# Side-chain substitutions in an antibody Fv against an ArsR family regulator

An arginine, separated from a lysine by a single glycine, marks the site studied here on an ArsR family transcriptional regulator from a Candidatus Bathyarchaeota archaeon. The binder is an antibody Fv with a heavy chain (HC) and a light chain (LC). All structures and effects on binding come from computation, not from experiment.

Target sequence: MSVKTWKFQPLQMVIIEFLEKKGSLTDIELLEALKFSSLYKDLSFNELNKVLMRMEIGGLIFVSPLTKGRRLVQLNKK

Starting design: VH: QVQLQQSGAELVKPGASVKLSCKASGYTFTYDIIYWVKQRPGQGLEWIGEIDLLYEKINFNEKFKSKATLTVDKSSSTAYMQLSSLTSEDSAVYYCTRGDFMKYWGQGTLVTVSA VL: DIQMTQSPASLSVSVGETVTITCRASENIPLEVAWYQQKQGKSPQLLVYALSNRGDGVPSRFSGSGSGTQYSLKINSLQSEDFGSYYCQHSSDDSETFGGGTKLEIK

Predicted starting complex, target first:
Amino acid sequence: MSVKTWKFQPLQMVIIEFLEKKGSLTDIELLEALKFSSLYKDLSFNELNKVLMRMEIGGLIFVSPLTKGRRLVQLNKK
Amino acid sequence: QVQLQQSGAELVKPGASVKLSCKASGYTFTYDIIYWVKQRPGQGLEWIGEIDLLYEKINFNEKFKSKATLTVDKSSSTAYMQLSSLTSEDSAVYYCTRGDFMKYWGQGTLVTVSA
Amino acid sequence: DIQMTQSPASLSVSVGETVTITCRASENIPLEVAWYQQKQGKSPQLLVYALSNRGDGVPSRFSGSGSGTQYSLKINSLQSEDFGSYYCQHSSDDSETFGGGTKLEIK
């Protein structure tokens, strides 16, 4: 049994780890970083946006609009 | 690690065309914006245009709309800019850049137009 | 059509000084202003994006600020590696506009 079949980090936790290391990322930069992992190589932009919306509603992140349909994603400081 | 490798220097005659290339490695061209920037010797930066791959949209600086043609070959992760009807005013270094704030820059391609 | 007027065009300063470079927009703009550094013979590099966010690996001595029509890049305690040219840039939904540049030289 491989390590990947019994271990799963929720996508939200991985997103938080990226934001902790980088400070802030655009939604496209975040998608690209996630897609280099074997777990999320098939993640779509629409699927990521749904997760970001849930995280923002939950107070975990702050999402700011940018030009060209991009958004800036940052950890919400509590 | 993202790297942008641009094609080599060009020496061309007035009236000719040239096609410059920009190949990305360590990154896919799925959702990014690819920009092209001109810099004449001793001068500042001038935006030529861009391709937004997420929304499949091309924008140009009006100054360059009839001068430059932008294309992408997604299978080879290579962007192209063709410059037409070259004059001495087109002699410059041309950069490709990519990312949501021109984050990654190629090394530049020198184009020299001389009779 | 937005114009970005950058000043000064050149500046001669010593290591350890604090420098402020400004860009003035021809009208009020959204806060999507970026700053780039270009060292002699090299490609430009991103310093600051979306007004005040530093790019990867950019030292904390660089800071961006502004609102309305006036935007600034501040370099605290200038280092020898900071000499070169600096450009502001405004991004809109369909265009990009660079300032004219500021050449920062050693005194």

Numbering runs sequentially along each chain and follows no antibody scheme. In the starting model, the arginine, target R70, forms salt bridges with HC D52 and HC D100, while target K68 pairs with HC E50 and LC E96.

## Step 1: HC D52Y

Tyrosine replaces HC D52, the CDR-H2 partner of target R70. The design ranks lower and is set aside. The tyrosine lies against target K68 and hydrogen-bonds to its backbone, but the salt bridge is gone and HC L54 loses target I28 and R70. A bulky, neutral ring probably cannot make up for the charge pair.

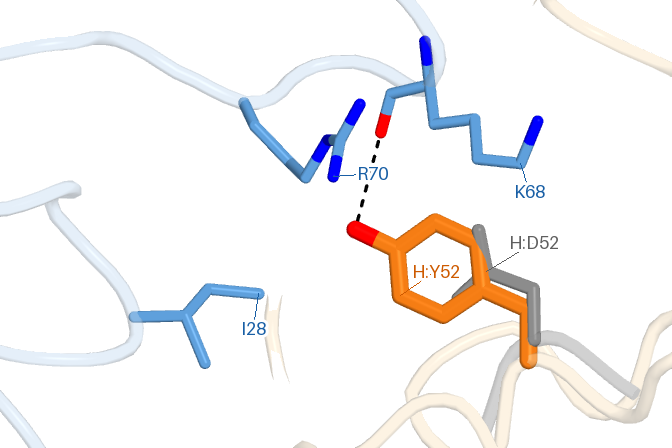
HC D52Y is shown with the old side chain in gray, the new one in orange, and target I28, K68 and R70 in blue. Dashes in these pictures mark polar contacts in a single prediction; the description keeps to bonds found in a majority of the models.

## Step 2: HC G26A

HC G26 in CDR-H1, which has no lasting contact with the target, becomes alanine. Predicted affinity is about the same, and glycine stays. The added methyl group finds no target partner either.

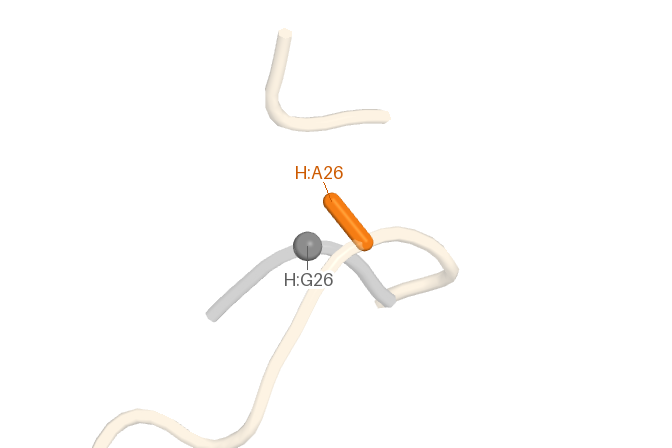
HC G26A is shown with no target residue near enough to draw.

## Step 3: HC Y55M

Methionine replaces HC Y55 in CDR-H2, which rests against target G69 and hydrogen-bonds to its backbone. The substitution is predicted to strengthen binding, giving the best design so far. Methionine contacts target K68 instead, and LC Y49 gains a hydrogen bond to the backbone of target S24. The flexible side chain may let this particular design settle differently.

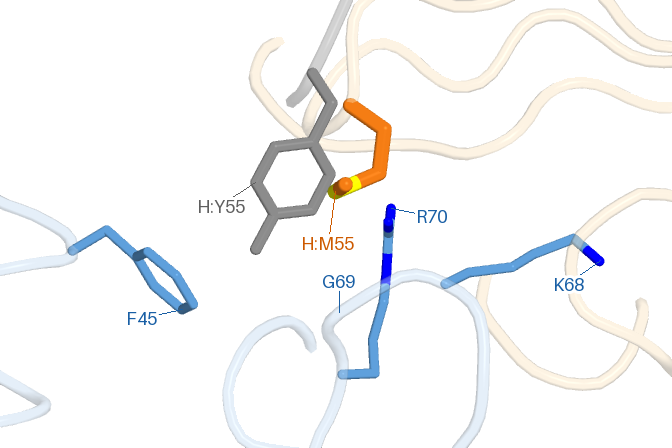
HC Y55M appears with target F45, K68, G69 and R70.

## Step 4: HC G26V

HC G26, now grazing target F36, becomes valine. The ranking is essentially unchanged, and the substitution is dropped. Valine makes no persistent contact, consistent with a peripheral position.

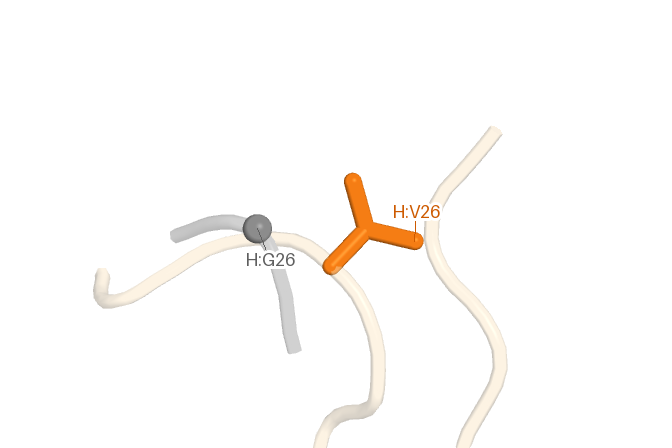
HC G26V has no target residue within drawing range.

## Step 5: LC E96D

Aspartate replaces LC E96 in CDR-L3, a salt-bridge partner of target K68. The predicted effect is neutral, so glutamate stays. The shorter acid still reaches the lysine, suggesting that either length can serve.

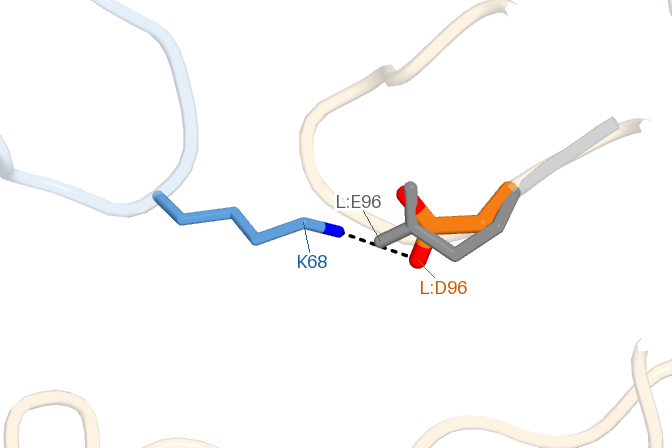
LC E96D is shown beside target K68.

## Step 6: HC Y27H and HC D32E

In CDR-H1, histidine replaces HC Y27, which touches and hydrogen-bonds to target E32, and glutamate replaces HC D32, which skims target R70. The pair ranks about level and is not kept. Histidine contacts target F36, while glutamate remains marginal. A new hydrogen bond from the HC Y31 backbone to target E32 may offset the lost one.

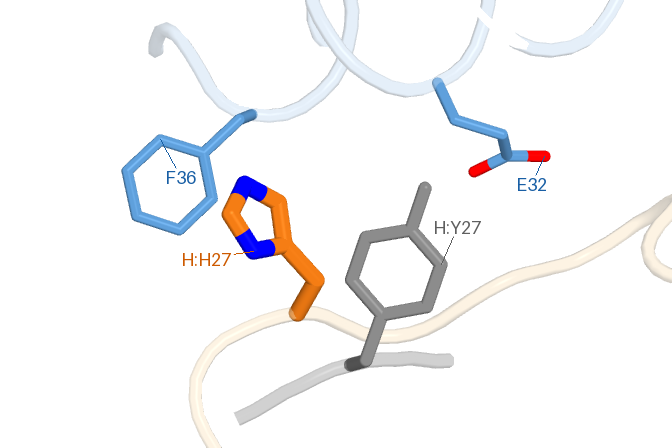
HC Y27H appears with target E32 and F36.

## Step 7: HC D52T and HC R98L

HC D52, paired with target R70, becomes threonine, and HC R98 in CDR-H3, without a stable target contact, becomes leucine. Predicted affinity is lower, and both are discarded. Threonine only brushes target K68, and leucine stays off the target. Loss of the salt bridge is a plausible cause, as in step 1, although HC R98L may contribute.

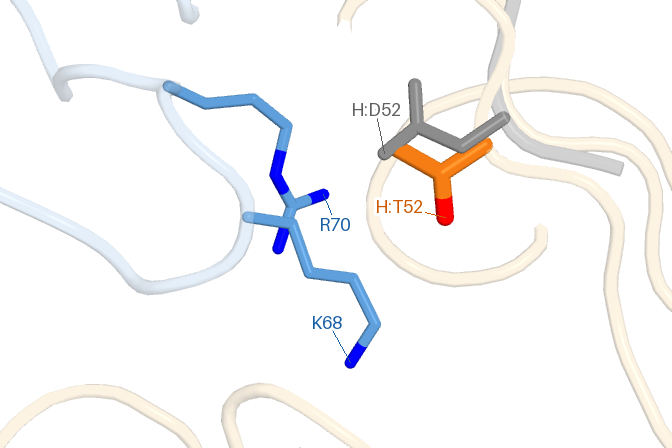
HC D52T is shown near target K68 and R70.

## Step 8: HC D52G and HC F101W

Glycine replaces HC D52, the partner of target R70, and tryptophan replaces HC F101, which lies against target T26 and L66 from CDR-H3. The predicted effect is strongly negative, and neither is retained. The complex cannot be modelled reliably, so no contacts explain the result. The missing charge, the larger ring or both could be responsible.

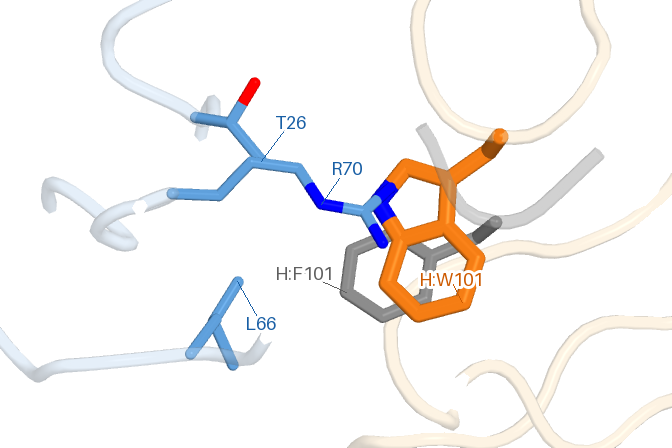
HC F101W is drawn with target T26, L66 and R70.

## Step 9: HC R98N and HC D100L

HC R98, off the interface, becomes asparagine, and HC D100 in CDR-H3 becomes leucine. The aspartate hydrogen-bonds to target T26 and pairs with R70, though it sits near the like-charged target E29. The pair is predicted to weaken binding and is dropped. Leucine touches target L66, K68 and R70, asparagine makes no lasting contact, and LC hydrogen bonds to target T67 and S24 are lost. These lost polar interactions may outweigh any relief of repulsion, but neither substitution is tested alone.

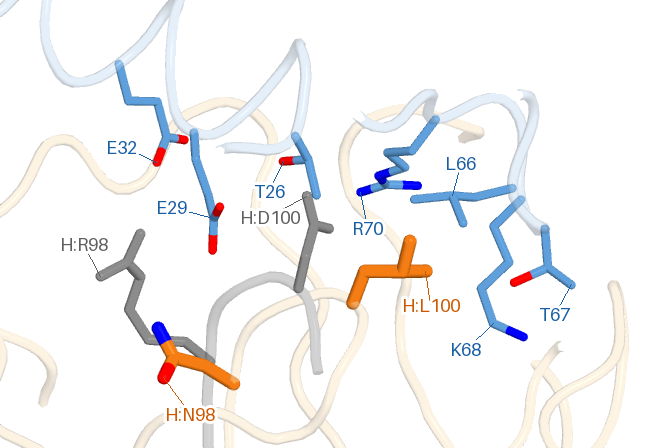
HC D100L and HC R98N appear with target residues including T26, E29, L66, K68 and R70.

## Step 10: HC D32S

Serine replaces HC D32, which only skims target R70. Predicted affinity holds about steady, and aspartate remains. The serine backbone hydrogen-bonds to target E32 and HC F101 reaches target L72, so added contacts do not necessarily raise the ranking.

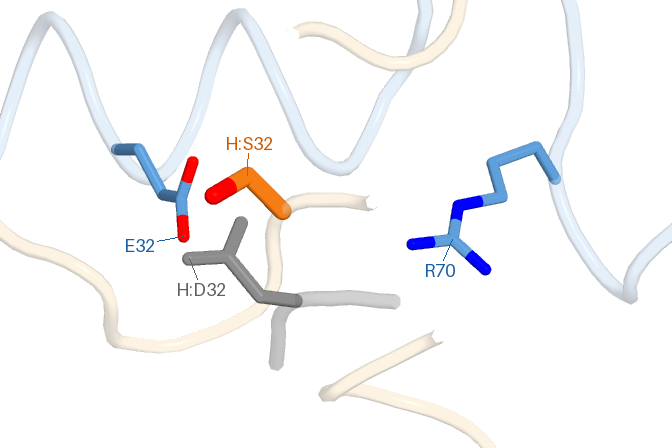
HC D32S is shown with target E32 and R70.

## Step 11: HC G26I and LC S92V

HC G26, grazing target F36, becomes isoleucine, and LC S92 in CDR-L3, whose backbone hydrogen-bonds to target K68, becomes valine. This variant ranks lower and is set aside. Isoleucine finds no partner and valine keeps the backbone bond, but LC D93 loses contact with target T67. Branched side chains might strain either loop, though the contacts do not settle the cause.

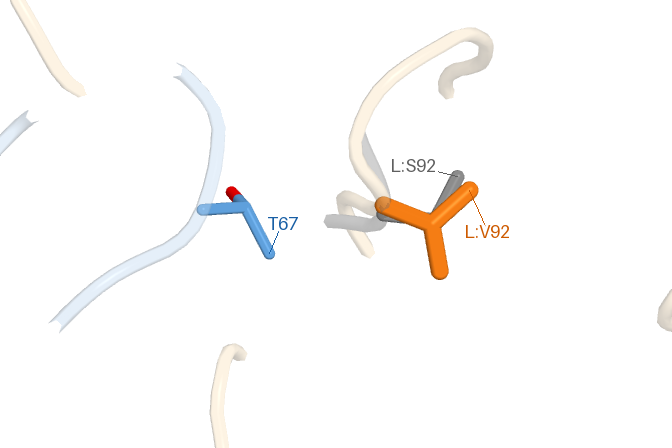
LC S92V appears beside target T67.

## Step 12: HC L54F and LC E32N

Phenylalanine replaces HC L54 in CDR-H2, which contacts target I28, F45 and R70. Asparagine replaces LC E32 in CDR-L1, which touches target L66 and hydrogen-bonds to the side chain and backbone of T67. The predicted effect is positive, and this becomes the best design so far.

Phenylalanine keeps the leucine's partners and adds target G69. Asparagine loses only the backbone bond, while neighbouring LC L31 gains target L66. An aromatic ring may suit the hydrophobic I28 and F45 patch, and a neutral amide may suffice beside T67, but their contributions cannot be separated.

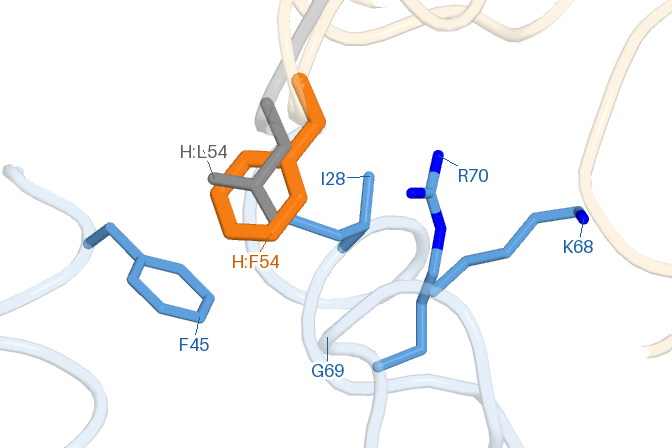
HC L54F is shown among target I28, F45, K68, G69 and R70.

## Step 13: HC Y31V and LC N32P

HC Y31 in CDR-H1, which covers target I28 and L31 and bonds through its backbone to target E32, becomes valine. LC N32, which touches target L66 and hydrogen-bonds to T67, becomes proline. Predicted affinity is far lower, and both are discarded. Valine touches target I28 and E32 and makes a backbone bond to R70, but misses L31. Proline disengages, and HC F54 loses target F45, G69 and R70. Reduced hydrophobic cover and proline's inability to donate a hydrogen bond could each contribute.

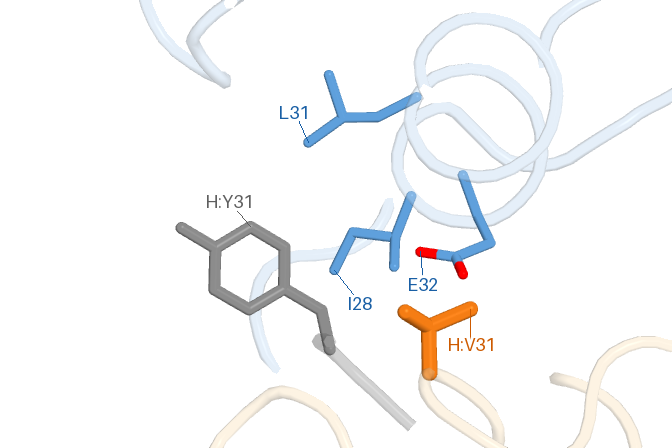
HC Y31V appears with target I28, L31 and E32.

## Step 14: LC I29L

Leucine replaces LC I29, a CDR-L1 residue with no persistent target contact. The design ranks about the same and is not adopted. Leucine just grazes target T67, and contacts gained and lost elsewhere may cancel out.

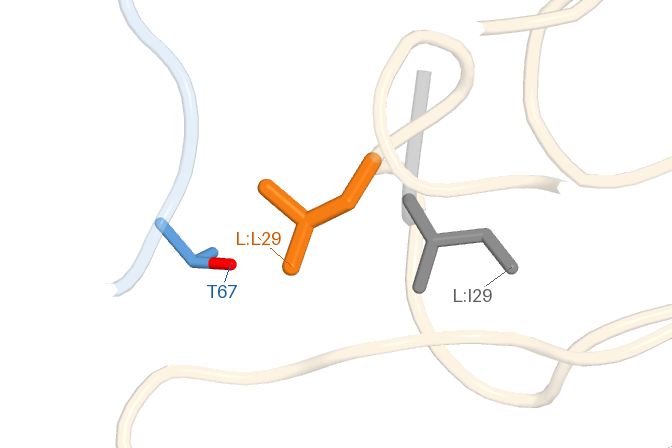
LC I29L is drawn near target T67.

## Step 15: HC Y27F and HC I33G

HC Y27, currently without a stable contact, becomes phenylalanine, and HC I33 in CDR-H1, which touches target K68, becomes glycine. The predicted effect is negligible, and neither is kept. Phenylalanine meets target E32 while glycine merely brushes R70, so a gain may balance a loss.

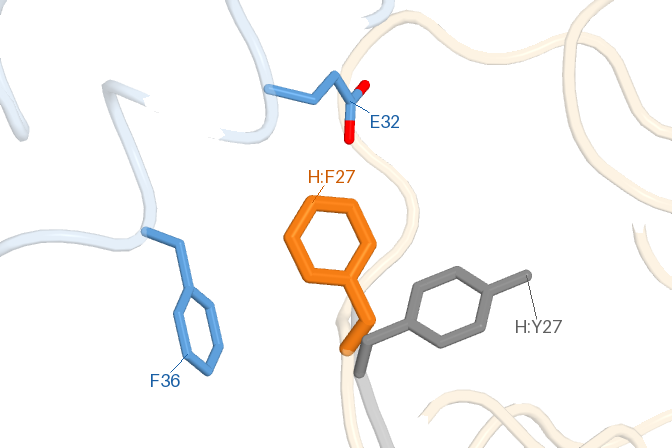
HC Y27F is shown with target E32 and F36.

## Step 16: HC M55Y and LC I29L

HC M55, lying against target K68, returns to tyrosine, and LC I29, off the interface, becomes leucine. The design ranks higher and is now the best design so far. Tyrosine contacts target I28, G69 and R70 and restores the hydrogen bond to the G69 backbone, while leucine stays clear of the target. HC T30 gains a hydrogen bond to target E32, and HC Y31 extends over target E32 and K35.

Because LC I29L alone is neutral, the tyrosine probably drives the gain, though a joint effect is possible. The contrast with step 3 suggests that the preference at HC 55 depends on its surroundings, which now include HC F54.

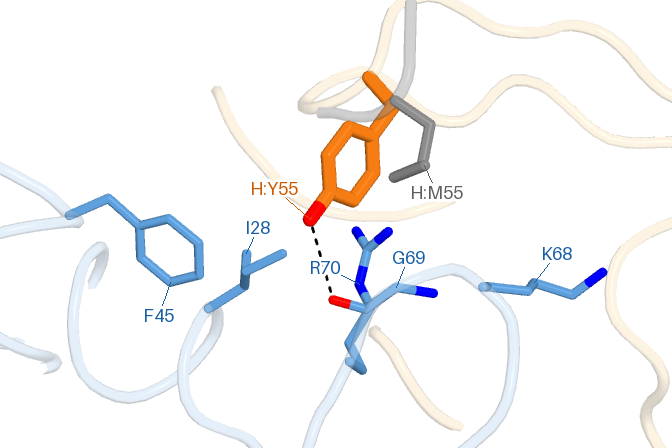
HC M55Y appears among target I28, F45, K68, G69 and R70.

## Step 17: LC D93S

Serine replaces LC D93 in CDR-L3, which touches target T67 and hydrogen-bonds with K68. Predicted affinity is little changed, and aspartate stays. Serine makes only glancing contact with either residue, but new hydrogen bonds from LC S91 and S92 to the same segment may compensate.

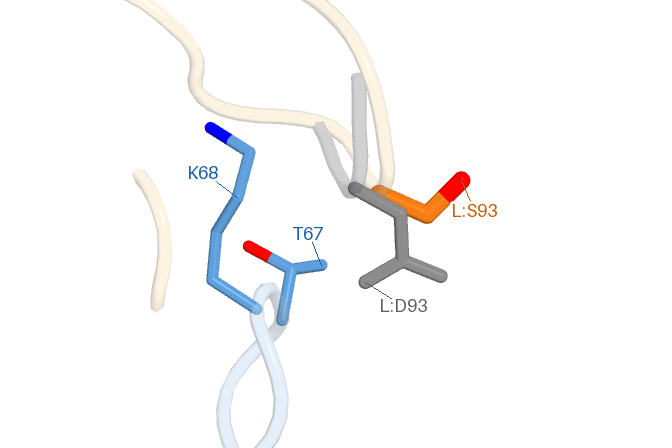
LC D93S is shown beside target T67 and K68.

## Step 18: LC S52K

LC S52 in CDR-L2, which has no lasting target contact, becomes lysine. The ranking hardly moves, and serine is retained. The added charge apparently lies too far from the target to matter.

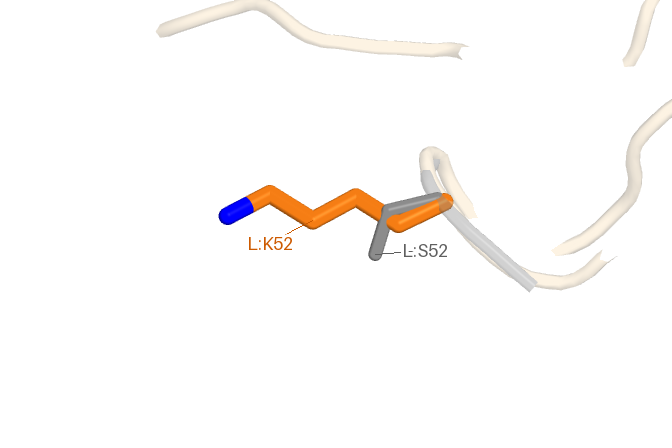
LC S52K is shown with no target residue close enough to include.

## The final design

The design from step 16 is the best overall and ranks far higher than the start. It carries HC L54F, LC I29L and LC E32N, with HC 55 back at its original tyrosine, and its interface is predicted with confidence.

Final design: VH: QVQLQQSGAELVKPGASVKLSCKASGYTFTYDIIYWVKQRPGQGLEWIGEIDLFYEKINFNEKFKSKATLTVDKSSSTAYMQLSSLTSEDSAVYYCTRGDFMKYWGQGTLVTVSA VL: DIQMTQSPASLSVSVGETVTITCRASENLPLNVAWYQQKQGKSPQLLVYALSNRGDGVPSRFSGSGSGTQYSLKINSLQSEDFGSYYCQHSSDDSETFGGGTKLEIK

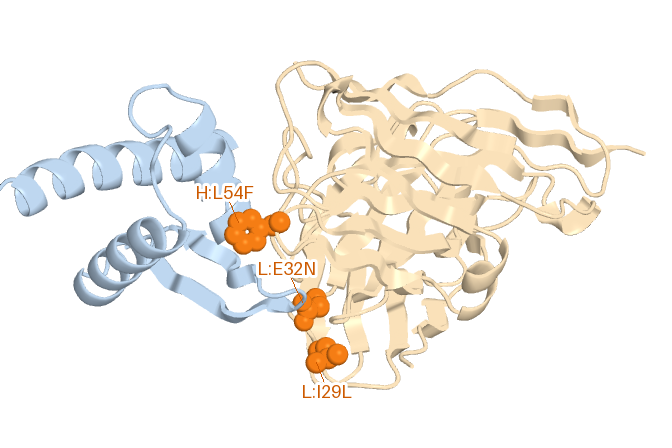
The final complex is shown with the target in pale blue, the binder in pale orange, and side chains that differ from the start as orange spheres.

## What the predictions favor

The predictions favor acidic side chains around the target's basic pair: HC D52 and D100 for target R70, and HC E50 with either acid at LC 96 for target K68. The top-ranked design covers the helical surface around target I28, L31 and F45 with aromatic rings at HC 31, 54 and 55, and places HC F101 against target T26 and L66. HC 54 and 55 are best chosen together, since methionine at 55 is favored in the starting design and tyrosine in the one carrying F54. A hydrogen-bonding side chain such as asparagine at LC 32 appears to suit target T67.

The predictions argue against removing the aspartate at HC 52. With less certainty, because these substitutions occur only in pairs, they also disfavor leucine at HC 100, tryptophan at HC 101, replacement of HC R98, valine at HC 31 with proline at LC 32, and isoleucine at HC 26 with valine at LC 92. The smaller substitutions at HC 26, and those tried at HC 27, HC 32 and LC 52, offer little predicted benefit.